# Designing a minibinder against ATP synthase subunit delta

The target is ATP synthase subunit delta from an unclassified Acidobacteriota bacterium.

Target sequence: MSLALARRYARALADIIFAAKLPPAKQQAEVQHSKQQLTDFAAVLRQHAALRNILASPAVSREEKRALLERLRKLLGWSELTRNFLGVLLDHRRLDLLDAVLAAFDREVYARLGIVPVEITTAFTLNTGQKKLLEERLATLAGAQVELRYREDAAILAGGVARMGSTIYDGSLRARLRRLQQQLTTESR

Starting binder: MSLEVLKKGFKNEEEFKKFEKKDEKYEKNKGINLKVILVLLYEVLGGDEEKFIKIIKKIKKDF

Folding the sequences together gives this model.
């Protein structure tokens, strides 16, 4: 239930950012700027139980809570977009979802930019050349940019990469990744 | 940060420091600390001392 709601907020934020139709470099910068500002506020909330209690207290009016948020905006240098988005979460009493919203926003942004996140698990540490080769091959297979995250798991059997697991939002992409997994396992011989 | 604002919600500086330690679990950001949060609260309340003290007492109970 709360994951679905966090997804809706994350989609709304992405919709606003992508509606501006900025050049790719500027769009990525705007995404990172907004993400950083929301992450910073999430950290402030985690660090200060007093702030969380103030924002949740019925003794503080909605207007006073929004004024406090505006003062924090000026102090932290937030954009108008960040202020407005946090104001929506505050008004709906959804600030507790902020961490989940940020995670869903990352996934939404990856989808819109055509970046496929891939988690690579190996029994051994890959060197820089192996990582570059893998990235190039996965990007060619996926027909899209990839962002690789590496893990080592000694429980993986000999013979190289056991699984190149990621959640694929497009079913046709899953089939392509499965074929590459098979190819990489064969080539590790 | 004005000690006058802090005195409105706390008996003395020692009480404030104990509350501050409980409030901050991690190394604080230099730009945001409990003193800043409480001063901003007081200002958005329009300097309403009674309301400020009431809110401080309520959040102290939740600790």
């Amino acid at each position: 239930m709360s994951l679905a709601l966090a997804r809706r907020y994350a989609r709304a934020l992405a919709d606003i950012i992508f509606a501006a139709k900025l050049p790719p470099a500027k769009q990525q910068a705007e995404v990172q700027h907004s993400k950083q500002q929301l992450t910073d506020f999430a950290a402030v909330l985690r660090q200060h139980a007093a702030l969380r209690n103030i924002l949740a207290s019925p003794a503080v009016s909605r207007e006073e809570k929004r004024a406090l948020l505006e003062r924090l905006r000026k102090l932290l240098g937030w954009s108008e977009l960040t202020r407005n988005f946090l104001g929506v979460l505050l008004d709906h009493r959804r600030l507790d979802l902020l961490d989940a919203v940020l995670a869903a926003f990352d996934r939404e942004v990856y989808a819109r930019l055509g970046i496929v996140p891939v988690e690579i698990t190996t029994a051994f540490t890959l060197n820089t050349g192996q990582k570059k080769l893998l990235e190039e091959r996965l990007a060619t297979l996926a027909g899209a940019q990839v962002e690789l995250r590496y893990r080592e798991d000694a429980a993986i059997l000999a013979g190289g990469v056991a699984r190149m697991g990621s959640t694929i939002y497009d079913g046709s992409l899953r089939a392509r990744l499965r074929r590459l997994q098979q190819q990489l396992t064969t080539e590790s011989r | 940060m004005s000690l006058e604002v802090l005195k409105k919600g706390f008996k003395n500086e020692e009480e404030f420091k104990k509350f501050e330690k409980k409030d901050e679990k991690y190394e604080k950001n230099k730009g945001i600390n409990l003193k800043v949060i409480l001063v901003l609260l007081y200002e958005v309340l329009g300097g309403d001392e009674e309301k400020f003290i009431k809110i401080i007492k309520k959040i102290k109970k939740d600790f």

Every structure and outcome here is a computational prediction, with nothing measured in the lab.

## Trial 1: leucine 41 to tyrosine, phenylalanine 63 to leucine

The binder's Leu41, in helix 3, rests against the target's Ile54, and its terminal Phe63 covers target Ala49 and Ala50. At first pass, the pair seems to hurt predicted binding. Tyr41 reaches further, adding target Val60 and Leu68, but Leu63 only grazes Ala50, and binder Asp23 loses its hydrogen bond to target His48. The losses may outweigh the gains. The starting design remains the template.

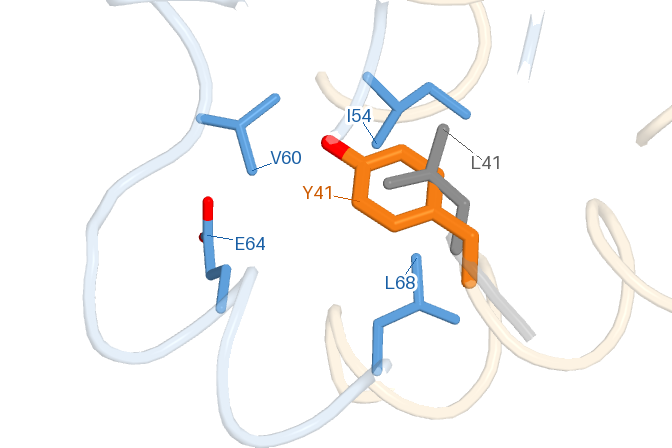
Leucine 41 to tyrosine near target Ile54, Val60, Glu64 and Leu68, with the old side chain gray, the new one orange and target residues blue. Here and below, any dashes link polar atoms that lie close in one sampled model; the text goes by what most predictions agree on, which may be fewer bonds.

## Trial 2: leucine 40 to glutamate, lysine 51 to arginine, isoleucine 59 to asparagine

Binder Leu40 touches target Arg71 and Leu72. In helix 4, Lys51 pairs with target Glu64, and Ile59 meets target Ala50, Asn53 and Ile54. The trio is worth a look, because it improves predicted binding.

Glu40 forms a salt bridge with Arg71, while Arg51 keeps the Glu64 bridge and adds a hydrogen bond to the target's Ala59 backbone. Asn59 makes only faint contact. Better polar pairing is a plausible explanation, though no substitution is isolated. All three enter the template.

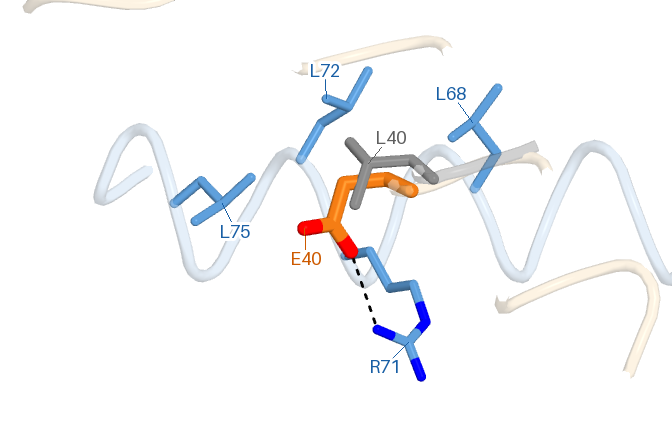
Leucine 40 to glutamate beside target Leu68, Arg71, Leu72 and Leu75.

## Trial 3: asparagine 59 to valine

Binder Asn59 skims target Ala50, Asn53 and Ile54. Consider valine here, which tends to leave modelled binding alone. Val59 settles against Ala50 and Ile54, but binder Ile55 loses its own Ile54 contact, so the changes may cancel. The template keeps asparagine.

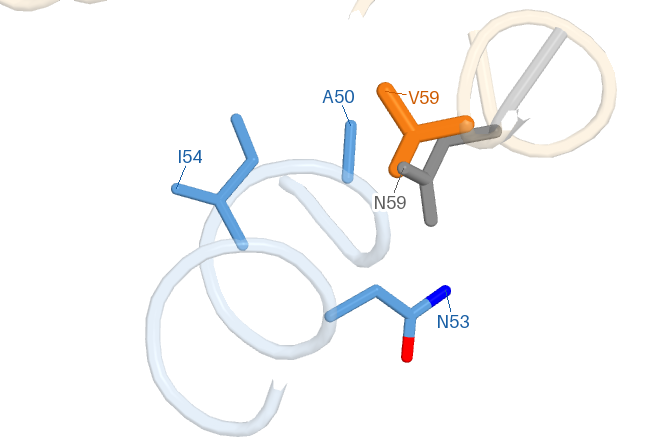
Asparagine 59 to valine beside target Ala50, Asn53 and Ile54.

## Trial 4: asparagine 33 to serine

Binder Asn33 sits in the loop before helix 3, without steady target contact. With serine, the binder is predicted to grip better. Ser33 makes no steady contact either, but binder Tyr26 gains a hydrogen bond to the target's Val44 backbone, and binder Ile32 reaches target Asp40. The effect is probably indirect, perhaps through loop shape. Ser33 joins the template.

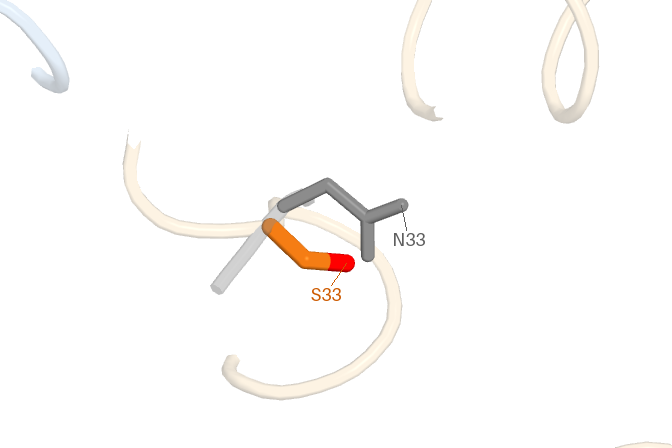
Asparagine 33 to serine, with no target residue close enough to draw.

## Trial 5: glutamate 40 to proline, glutamate 43 to proline

Both binder glutamates lie in helix 3 against target Arg71, with Glu40 forming the salt bridge. Should the binder carry these prolines, its predicted affinity will fall sharply. No reliable bound structure emerges. Proline lacks the backbone NH that a helix needs for hydrogen bonding, so the pair likely distorts helix 3 as well as removing charge. The template stands.

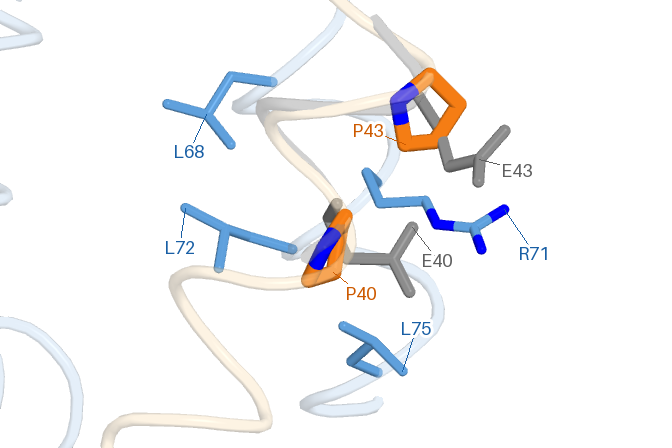
Glutamates 40 and 43 to proline near target Leu68, Arg71, Leu72 and Leu75.

## Trial 6: arginine 51 to methionine, aspartate 62 to asparagine

Binder Arg51 bonds to target Glu64 and the Ala59 backbone. Binder Asp62 touches target Ala49 and Ala50 and hydrogen-bonds to Asn53. Relative to the template, computed affinity drops steeply, and the binder's placement becomes uncertain. Methionine cannot reproduce arginine's bonds, and asparagine removes another charge from helix 4; either could be responsible. Neither is kept.

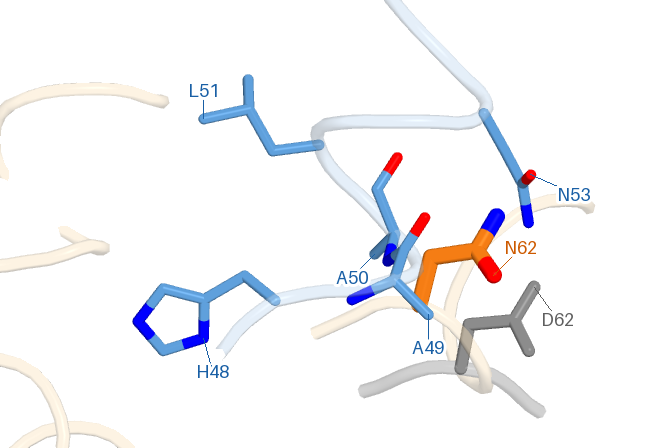
Aspartate 62 to asparagine, overlaid on the template's pose near target His48, Ala49, Ala50 and Asn53.

## Trial 7: aspartate 23 to asparagine

Binder Asp23, in helix 2, now just brushes target His48. On a quick look, asparagine seems to hurt predicted binding. Asn23 has no steady contact, and binder Tyr26 shifts from target Val44 toward His48, losing its hydrogen bond. The negative charge may help position this helix, but the contacts leave the cause unclear. Asp23 stays.

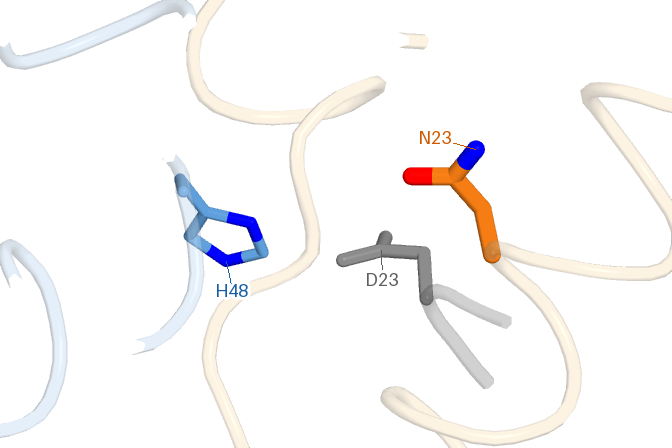
Aspartate 23 to asparagine near target His48.

## Trial 8: isoleucine 32 to leucine, glutamate 43 to threonine, leucine 45 to serine

The binder's loop residue Ile32 nestles against target Asp40, Val44 and Leu76. Its Glu43 meets target Arg71, and Leu45 grazes target Glu64. This set merits a look, because it severely impairs predicted binding. The model finds no convincing complex. Threonine and serine favor helices less than the residues they replace, and leucine may fit the loop's site differently. All three are dropped.

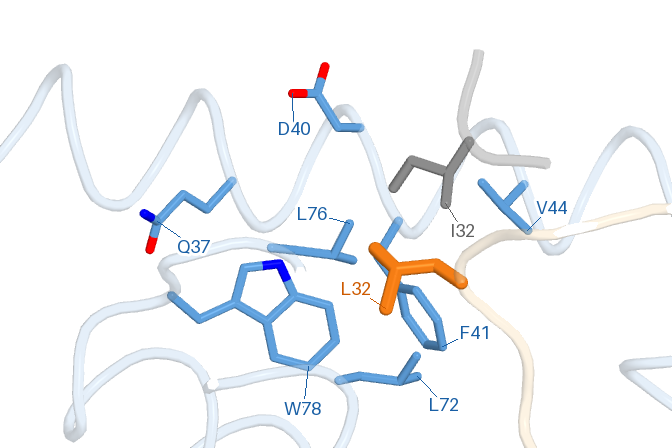
Isoleucine 32 to leucine, overlaid on the template's pose near target Asp40, Phe41, Val44 and Leu76.

## Trial 9: tyrosine 26 to lysine, phenylalanine 63 to asparagine

Binder Tyr26 touches target Val44 and Gln47, hydrogen-bonding to the Val44 backbone, while Phe63 rests on target Ala50. Consider this pair, which tends to worsen modelled binding. Lys26 lies along target Gln47 and His48 and bonds to the Gln47 backbone, but Asn63 hardly reaches the target. Losing the ring over Ala50 may matter, as in trial 1, though neither trial isolates it. The template is unchanged.

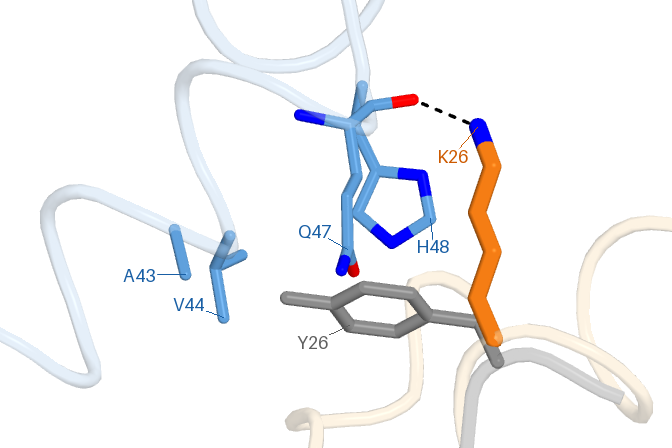
Tyrosine 26 to lysine beside target Ala43, Val44, Gln47 and His48.

## Trial 10: lysine 30 to alanine

Binder Lys30, late in helix 2, has no steady target contact. With alanine, the modelled binder grips better. Ala30 tucks against target Val44 and Gln47, binder Asn29 reaches Gln47, and binder Ile32 gains a backbone hydrogen bond to target His48. The small side chain probably allows a closer approach. Ala30 is carried forward.

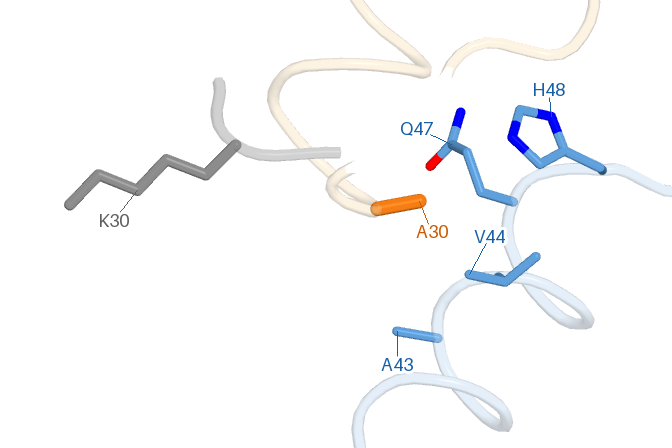
Lysine 30 to alanine near target Val44, Gln47 and His48, with the old binder overlaid on the new pose.

## Trial 11: alanine 30 to valine, isoleucine 32 to aspartate, aspartate 62 to tryptophan

Binder Ala30 and Ile32 share target Val44, with Ile32 also touching Leu76. Binder Asp62 hydrogen-bonds to target Asn53. Should the binder carry all three substitutions, its expected affinity will plunge. No dependable pose is found. Valine may crowd a snug site, aspartate brings charge to a greasy patch, and tryptophan replaces a small polar partner with bulk. Their shares cannot be separated, and none is retained.

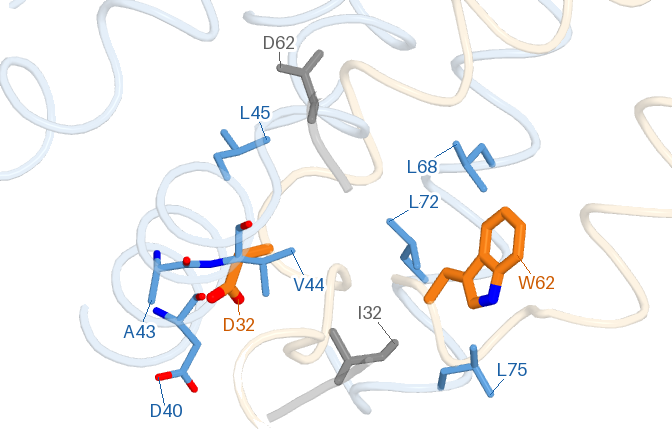
Aspartate 62 to tryptophan and isoleucine 32 to aspartate, overlaid on the template's pose with target Asp40, Val44, Leu72 and Leu75.

## Trial 12: leucine 38 to isoleucine, leucine 45 to lysine

These helix 3 leucines only skim the target, Leu38 at its Ile54 and Leu45 at its Glu64. Against the template, predicted affinity decreases greatly, leaving no credible docking. Such light contacts do not explain the drop; the leucines may instead support the binder's own fold. Both stay.

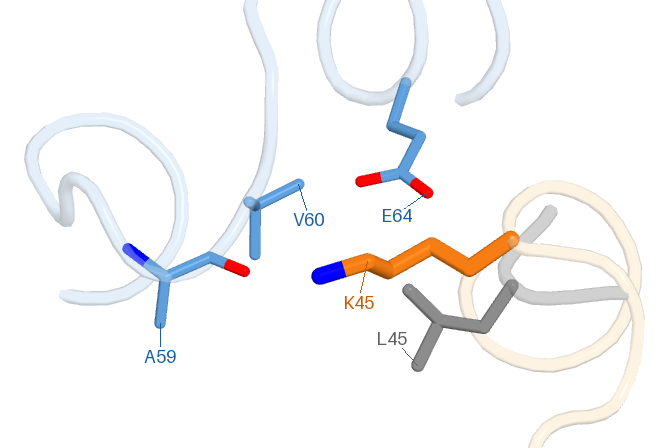
Leucine 45 to lysine, overlaid on the template's pose near target Ala59, Val60 and Glu64.

## Trial 13: valine 44 to isoleucine, arginine 51 to aspartate, aspartate 62 to histidine

Binder Val44 fits among target Glu64, Ala67, Leu68 and Arg71, while Arg51 and Asp62 bond to target Glu64 and Asn53, respectively. At first pass, the trio seems to hurt predicted binding badly. The model cannot place the binder with confidence. Asp51 would likely repel Glu64, though the larger Ile44 and His62 could also contribute. The template stands.

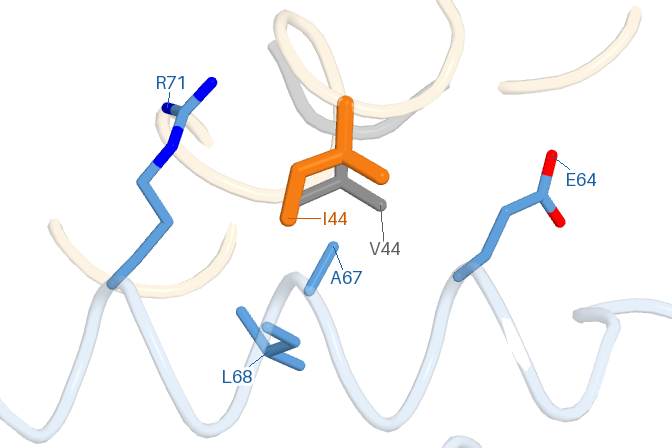
Valine 44 to isoleucine among target Glu64, Ala67, Leu68 and Arg71.

## Trial 14: tyrosine 26 to lysine, asparagine 29 to lysine

Binder Tyr26 now leans on target His48, and Asn29 hydrogen-bonds to target Gln47. The pair is worth a look, because it improves computed binding. Both lysines lie against Gln47, and Lys26 also touches His48. Their flexible chains may suit this polar surface, though the contacts offer no clear explanation. Unlike in trial 9, Lys26 is accompanied by Lys29, Ala30 and Phe63, so context seems to matter. Both lysines join the template.

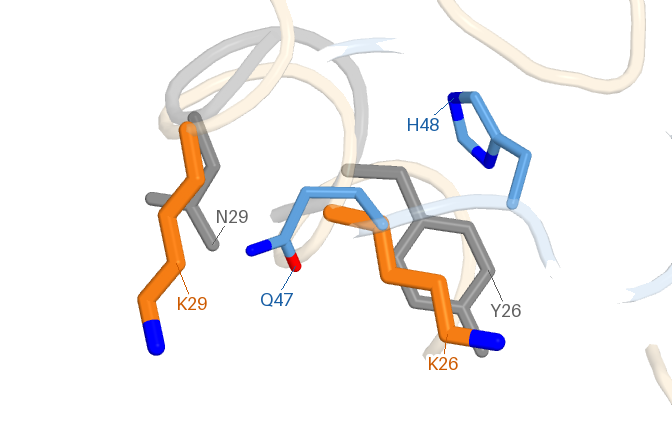
Tyrosine 26 and asparagine 29 to lysine beside target Gln47 and His48.

## Trial 15: glutamate 43 to lysine

Binder Glu43 lies against target Arg71. Consider lysine, which tends to leave predicted binding alone. Lys43 keeps the contact despite bringing like charges together, suggesting that charge matters little here, perhaps because binder Glu40 already pairs with Arg71. The template keeps glutamate.

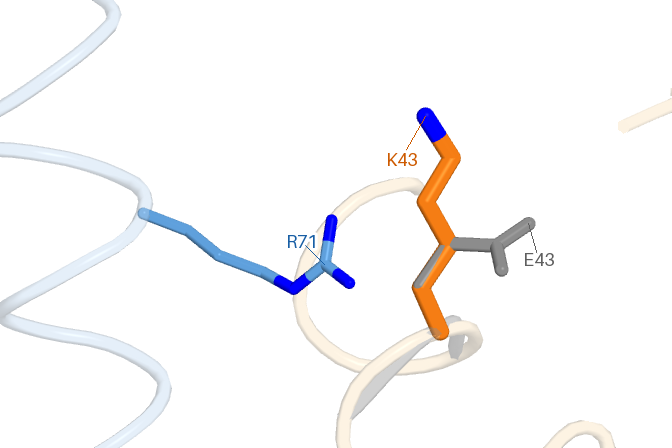
Glutamate 43 to lysine beside target Arg71.

## The final design

The best design comes from trial 14, and is predicted to bind far better than the start, with a confidently modelled interface. It carries Lys26, Lys29, Ala30, Ser33, Glu40, Arg51 and Asn59.

Final binder: MSLEVLKKGFKNEEEFKKFEKKDEKKEKKAGISLKVILVELYEVLGGDEERFIKIIKKNKKDF

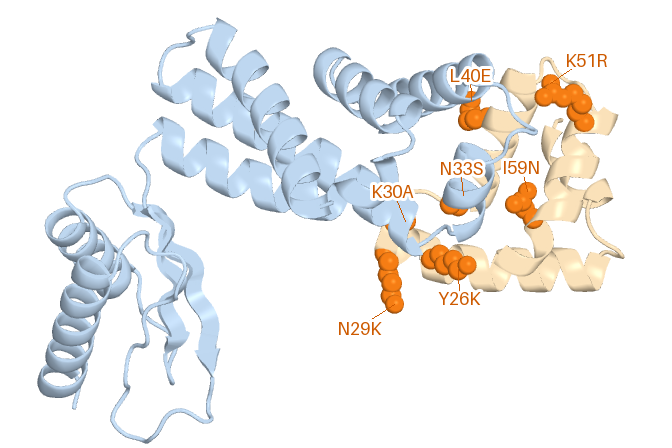
The final complex, with the target pale blue, the binder pale orange and side chains that differ from the start as orange spheres.

## What this target wants

The predictions favor a hydrophobic center: binder Ile32 against target Val44 and Leu76, and binder Ile37, Leu41, Val44 and Ile55 over target Leu51, Ile54 and Leu68. Around it, they favor an acid at binder position 40 for target Arg71, arginine at 51 for target Glu64, and aspartate at 62 for target Asn53, with Phe63 covering target Ala50. Much of this evidence comes from grouped substitutions.

Single substitutions support a small residue at binder position 30, serine at 33 and aspartate at 23. Lysines at 26 and 29 work together along target Gln47 and His48, while 43 and 59 show some tolerance.

The predictions argue against prolines in helix 3, losing the positive charge at 51, putting charge at 32, and assuming that lightly contacting residues such as Leu38 and Leu45 are free to change.